# Nanobody edits against a Bacteroides DUF1573 domain-containing protein

The target is a DUF1573 domain-containing protein from Bacteroides. The structures and effects described here are computed by a structure prediction model, not measured, and real binding may differ.

Target sequence: MNDMNLNGPLLYSIFLWLFVSVTSCSHRTSQNQENNVFTAQVTFNDSIHDFGTFSSDNPTQKYIFFFMNRSNVPAVILNVTPSCRCISTEYTREVVLPGKSGKVEVTFDGTKSAVGYFDKSVQIRMNSPHTYTLNIKGHME

Starting nanobody, numbered sequentially along the chain: QVQLVESGGGLVQAGGSLRLSCAASGFTVPIDVTYWYRQAPGKEREWVAAIVMSSGRTEYADSVKGRFTISRDNAKNTVYLQMNSLKPEDTAVYYCYVWAGRHYWGQGTQVTVSA

Step 1. Under E59K, affinity for the target is predicted to go up. The parent sequence here is the starting nanobody. Its residue 59 is in CDR2, where Glu59 lies against the target's Val95 and Leu97. Lys59 rests on the same two residues, so the contacts at this position do not account for the gain, and elsewhere the binder's Tyr35 even gives up its contact with the target's Val73. A likely reason is charge: the target's Glu94 is next to Val95, and a positive side chain should be more welcome near it than a negative one. E59K is carried forward into the parent sequence.

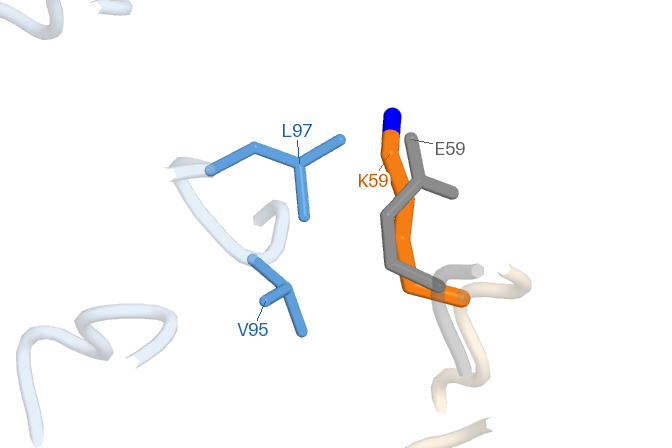
Close-up of E59K with the target's Val95 and Leu97 drawn; the old side chain is gray, the new one orange and the target's residues blue. In every panel, a dashed line is a polar contact in that particular model; the discussion ignores those that don't recur across predictions.

Step 2. It would seem that W99F leaves affinity for the target far lower, as the model predicts it. Trp99 is in CDR3, and in the parent sequence it covers the target's Asn127, Ser128 and Pro129. With Phe99 the model no longer settles on a reliable binding position, so there are no new contacts to compare. Phenylalanine keeps the aromatic character but is smaller than tryptophan, which suggests that the size of the side chain matters here. The parent sequence keeps Trp99.

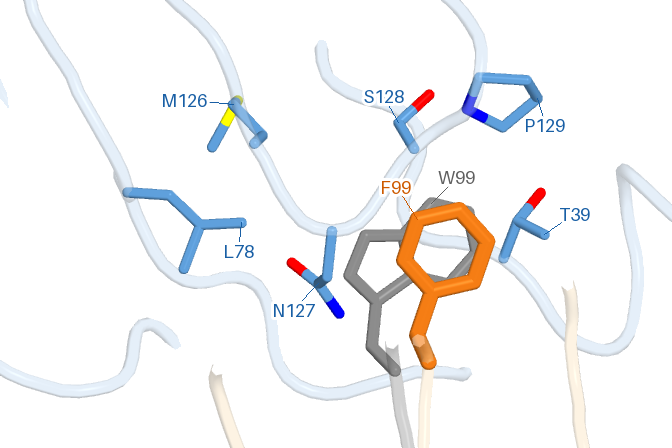
Close-up of W99F, the variant laid onto the earlier design's pose, with the target's Thr39, Leu78, Met126, Asn127, Ser128 and Pro129 drawn.

Step 3. Binding to the target under R57P is predicted to be impaired. Arg57 belongs to CDR2. In the parent sequence it lies along the target's Arg93 and forms a salt bridge with the target's Glu94. Pro57 only grazes Arg93, and the salt bridge is gone. The binder's Tyr97 picks up contact with the target's Phe38, but this does not make up the difference. Proline is short and uncharged, so the loss of the charge pairing with Glu94 is a plausible cause. Arg57 stays.

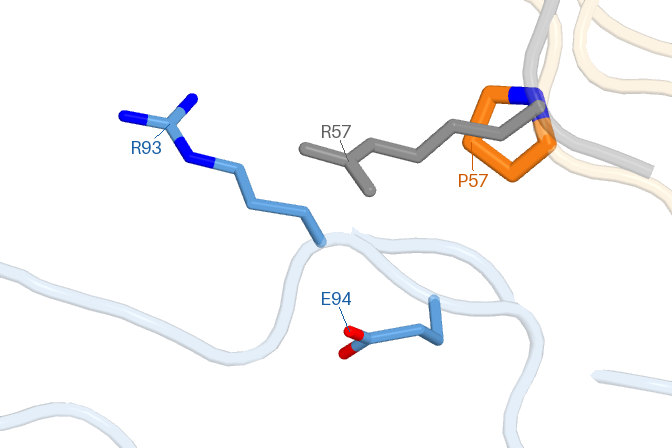
Close-up of R57P with the target's Arg93 and Glu94 drawn.

Step 4. Here R57Y lowers predicted binding, and by a large margin. The starting point is the same Arg57, in contact with the target's Arg93 and paired with Glu94. Tyr57 keeps no lasting contact with the target at all, although Tyr97 again gains contact with Phe38. Tyrosine is large and aromatic but carries no positive charge, so bulk alone does not seem to replace what arginine offers beside Glu94. The parent sequence is unchanged.

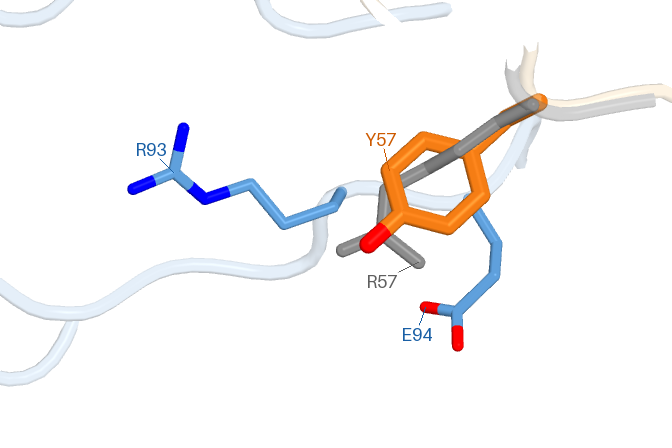
Close-up of R57Y with the target's Arg93 and Glu94 drawn.

Step 5. Tried D32E together with V33A; binding to the target drops steeply, per model. These neighbors are both in CDR1. In the parent sequence, Asp32 touches the target's Leu78 and forms a salt bridge with its Arg125, while Val33 sits against the target's Val76. With Glu32 and Ala33 the model finds no dependable binding position. Glutamate preserves the negative charge on a longer side chain, and alanine offers less hydrophobic surface to Val76. Either change could be harmful, and the paired test cannot say which one is. Neither is kept.

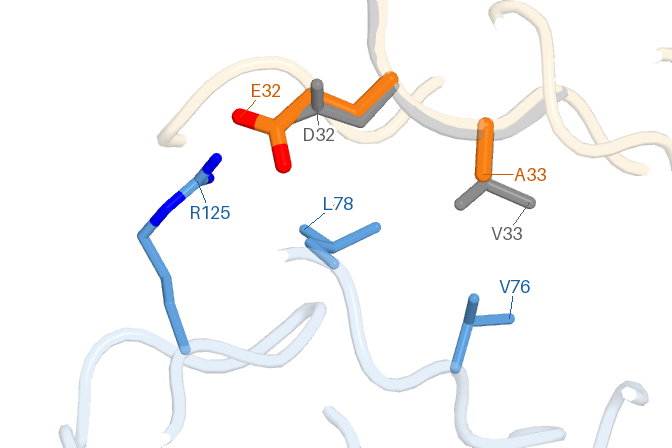
Close-up of D32E and V33A, the variant laid onto the earlier design's pose, with the target's Val76, Leu78 and Arg125 drawn.

Step 6. Change: H103A. Predicted effect on the binder's hold on the target: tighter. Position 103 is in CDR3, and in the parent sequence His103 makes only a glancing contact with the target's Thr39. Ala103 has no lasting contact of its own, but the binder's Tyr97 now rests against the target's Phe38. The histidine was contributing little, and removing its larger polar side chain may let the surroundings settle better, though the contacts explain the gain only in part. H103A joins E59K in the parent sequence.

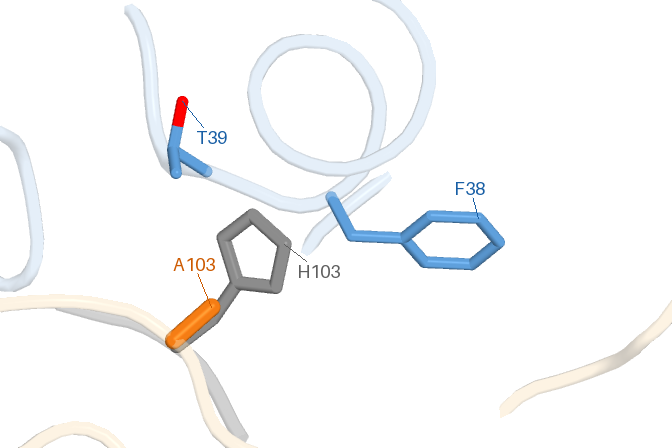
Close-up of H103A with the target's Phe38 and Thr39 drawn.

Step 7. Under V33L with V52L, affinity for the target is predicted to go up. Val33 in CDR1 and Val52 in CDR2 both sit against the target's Val76. Leu33 keeps that contact and adds Asn127; Leu52 keeps it and adds Val95. The predicted pose shifts as well, and Trp99 loses its contact with the target's Pro129. Leucine is larger than valine and equally nonpolar, so fuller coverage of the target's valines is a reasonable explanation. The two edits arrive together, so the gain cannot be divided between them. Both are carried forward.

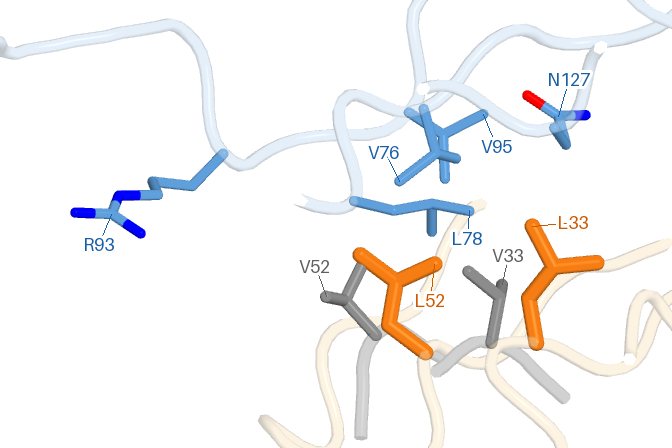
Close-up of V33L and V52L with the target's Val76, Leu78, Arg93, Val95 and Asn127 drawn.

Step 8. It would seem that R102K leaves predicted affinity for the target about where it was. Arg102, in CDR3, makes slight contact with the target's Gln31, Asn32 and Asn35. Lys102 makes no lasting contact with the target. Both side chains are positively charged, and the weak contacts lost were probably worth little. With no clear advantage, the edit is not adopted, and the parent sequence keeps Arg102.

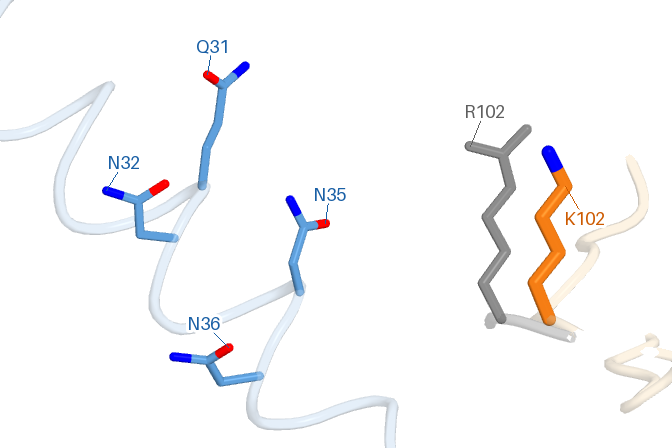
Close-up of R102K with the target's Gln31, Asn32, Asn35 and Asn36 drawn.

Step 9. Binding to the target under Y97F is predicted to be impaired. Tyr97 is in CDR3, and its side chain forms a hydrogen bond with the backbone of the target's Phe38. Phe97 has no hydroxyl group, so that bond disappears and only a faint contact with Phe38 remains. Leu52 also loses its contact with the target's Val95. The missing hydrogen bond is the most direct explanation, since the two side chains are otherwise very alike. Tyr97 stays in the parent sequence.

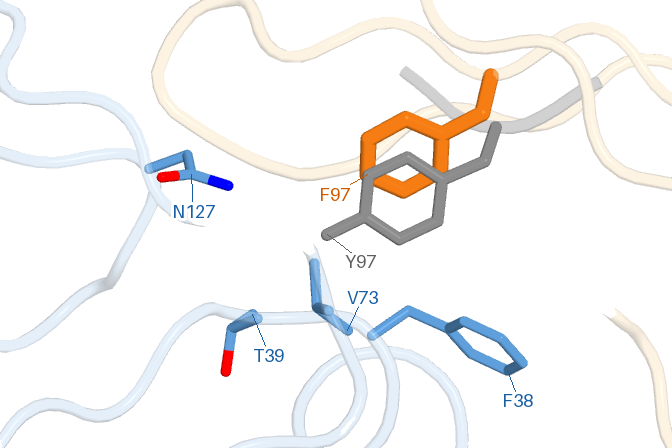
Close-up of Y97F with the target's Phe38, Thr39, Val73 and Asn127 drawn.

Step 10. Here A50S lowers predicted binding. Ala50, in CDR2, makes only marginal contact with the target's Val95, and Ser50 does the same. The difference shows up nearby: Leu33 loses its contact with the target's Val76, and Leu52 loses Val95. Serine is nearly as small as alanine but polar, so a hydroxyl group may be poorly suited to this hydrophobic area. The parent sequence keeps Ala50.

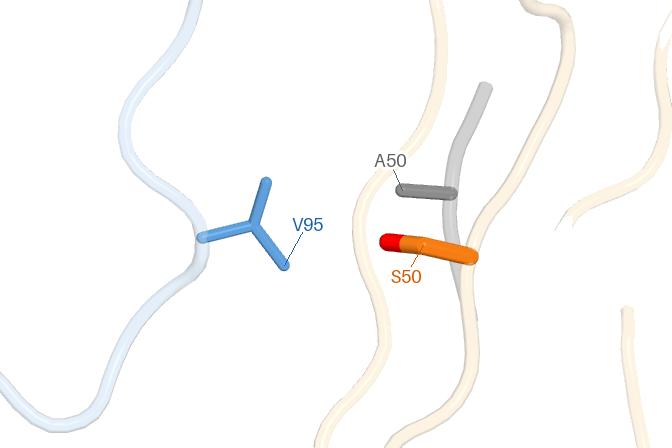
Close-up of A50S with the target's Val95 drawn.

Step 11. Tried W99Y; binding to the target drops, per model. Trp99 in the parent sequence covers the target's Thr39, Asn127 and Ser128. Tyr99 holds on to all of these, adds Leu78, and its side chain forms a hydrogen bond with the backbone of Ser128. The pose shifts, however, and Leu52 loses contact with the target's Val95. On local contacts alone the edit looks favorable, so they do not explain the result. Tyrosine's smaller ring system may be part of it, in line with the loss seen for phenylalanine. Trp99 stays.

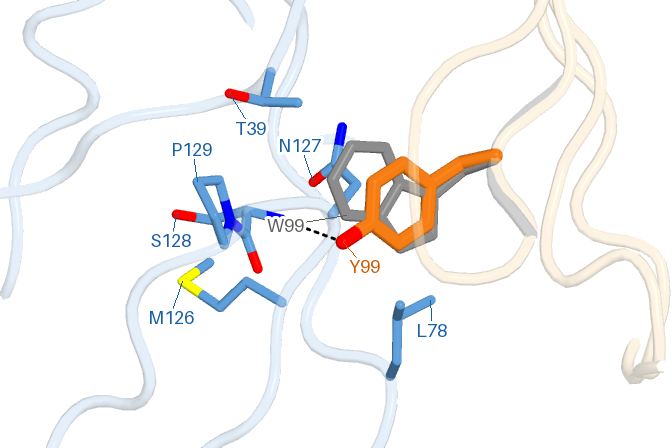
Close-up of W99Y, the old binder laid onto the new pose, with the target's Thr39, Leu78, Met126, Asn127, Ser128 and Pro129 drawn.

Step 12. Change: L33Y. Predicted effect on the binder's hold on the target: much looser. Leu33, in CDR1, lies against the target's Val76 and Asn127. With Tyr33 the model cannot place the binder with any confidence, so the new contacts are unknown. Tyrosine is bulkier than leucine and brings a polar hydroxyl group, and either feature may be a poor match for the space beside Val76. The parent sequence keeps Leu33.

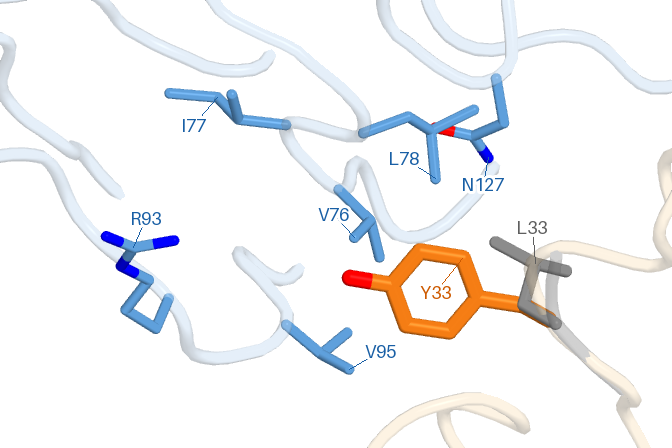
Close-up of L33Y, the variant laid onto the earlier design's pose, with the target's Val76, Ile77, Leu78, Arg93, Val95 and Asn127 drawn.

Step 13. Under A103L, affinity for the target is predicted to hold roughly steady. Ala103, in CDR3, only skims the target's Asn35 and Phe38, whereas Leu103 sits firmly against both. Tyr97 gains a hydrogen bond with the target's Asn127, and Trp99 gains contact with Leu78, but Leu52 loses Val95. The extra contact at position 103 may be offset by that loss. The edit is not adopted, and Ala103 remains.

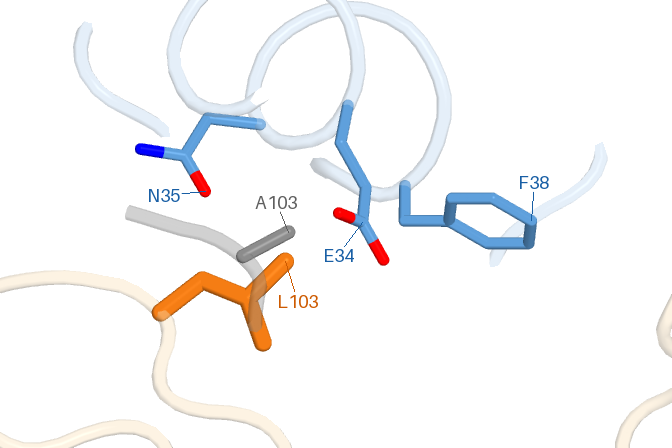
Close-up of A103L with the target's Glu34, Asn35 and Phe38 drawn.

Step 14. It would seem that L33V with K59E leaves predicted affinity for the target lower. These edits restore the starting residues at both positions. Val33 still touches the target's Val76 but loses Asn127. Glu59 keeps Val95, gives up Leu97 and now lies against Glu94. Trp47 gains Val95 and Trp99 gains Pro129, while Leu52 loses Val95. Two negative side chains, Glu59 and the target's Glu94, should repel each other, which may contribute, but the smaller side chain at position 33 may matter too. The parent sequence keeps Leu33 and Lys59.

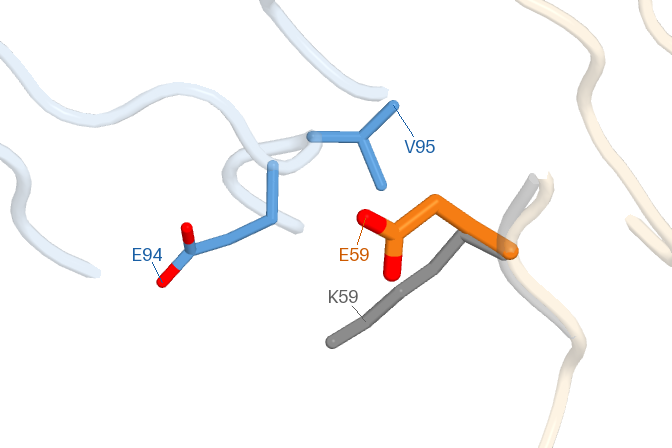
Close-up of K59E, the old binder laid onto the new pose, with the target's Glu94 and Val95 drawn.

Step 15. Binding to the target under L52W is predicted to be badly impaired. Leu52, in CDR2, fits against the target's Val76 and Val95. Trp52 keeps both and reaches Glu94 as well, and Trp99 regains Pro129, while Lys59 loses Leu97. More contact at position 52 therefore does not bring a better result. Tryptophan is much larger than leucine and may simply be too big for this spot. Leu52 stays.

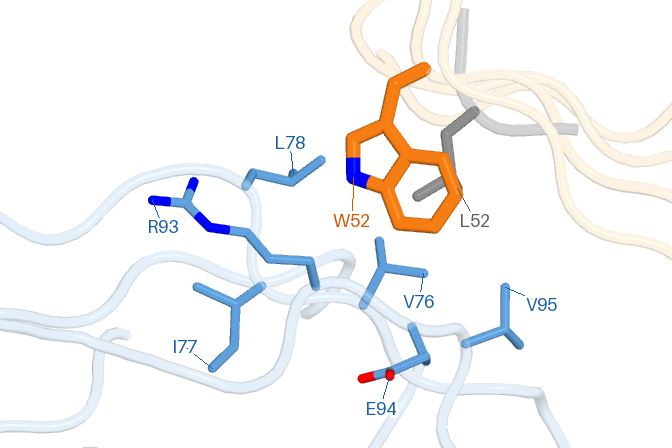
Close-up of L52W with the target's Val76, Ile77, Leu78, Arg93, Glu94 and Val95 drawn.

Step 16. Here R57N with K59R lowers predicted binding. In the parent sequence, Arg57 lies against the target's Arg93, and Lys59 against Val95 and Leu97. Asn57 barely reaches Arg93. Arg59 keeps both of its predecessor's contacts and adds a side-chain hydrogen bond to the backbone of Val95. The shorter, uncharged asparagine is the likelier weak point, since position 59 keeps its positive charge and its contacts, but the edits are not tested apart. Neither is adopted.

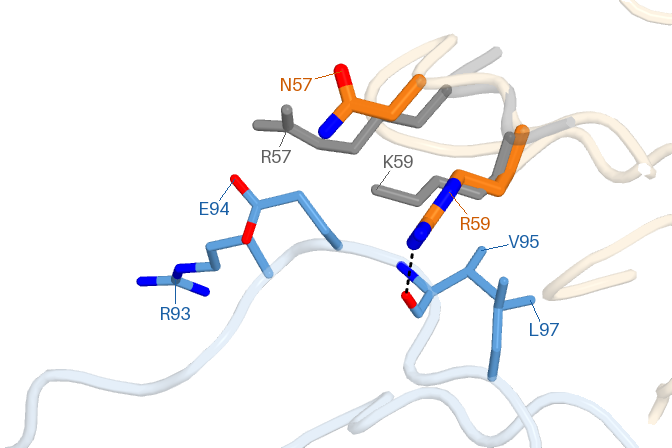
Close-up of K59R and R57N with the target's Arg93, Glu94, Val95 and Leu97 drawn.

The best design overall is the parent sequence as it stands after step 7. It carries E59K, H103A, V33L and V52L, and it is predicted to bind far better than the starting nanobody.

Final sequence: QVQLVESGGGLVQAGGSLRLSCAASGFTVPIDLTYWYRQAPGKEREWVAAILMSSGRTKYADSVKGRFTISRDNAKNTVYLQMNSLKPEDTAVYYCYVWAGRAYWGQGTQVTVSA

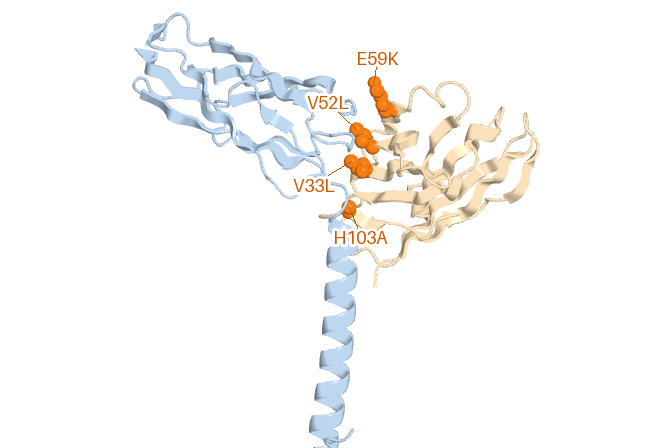
The whole final complex, with the target pale blue, the binder pale orange and the side chains that differ from the start shown as orange spheres.

What this target wants from a binder

The predictions favor a hydrophobic center with polar and charged contacts around it. At the center, the target's Val76 and Val95 are met by binder positions 33 and 52, where medium-sized nonpolar side chains do best. Leucine at both is predicted to beat valine at both, though the separate contributions are unknown. Tyrosine at 33 and tryptophan at 52 are each predicted to cost a great deal, so large aromatics are best avoided there. Nearby position 50 favors alanine over serine.

Position 99 favors tryptophan, set against the target's Thr39, Asn127 and Ser128. Both smaller aromatics tried there are predicted to weaken binding, phenylalanine more severely than tyrosine. Position 97 favors tyrosine, whose hydroxyl group allows a hydrogen bond to the backbone of the target's Phe38.

Position 57 favors arginine: proline and tyrosine are each predicted to do worse, and so is asparagine, though only in company with another edit. Pairing with the target's Glu94 may be part of the reason, but that salt bridge does not appear in the final predicted interface, where Arg57 rests on Arg93. Position 59 favors lysine over glutamate, and a negative charge beside Glu94 is best avoided. Arginine at 59 remains unresolved, because it was only tried alongside a change at 57.

Position 103 is more tolerant. Alanine is predicted to improve on histidine, and leucine does about as well as alanine. Position 102 accepts lysine or arginine with little difference. Asp32 touches the target's Leu78, but its own importance is unclear because it was changed only together with Val33. Tyr35, Trp47 and Trp105 also contact the target in the final model, at Pro74 and Asn127, at Pro74 and Leu97, and at Phe38 respectively. None of them was varied, so keeping them is the cautious choice rather than a tested lesson.

A wider point is that added contacts do not guarantee a better prediction. Tyrosine at 99 and tryptophan at 52 both gain local contacts and still do worse, so a new side chain is best judged by its size and polarity, and by whether its neighbors keep their own contacts.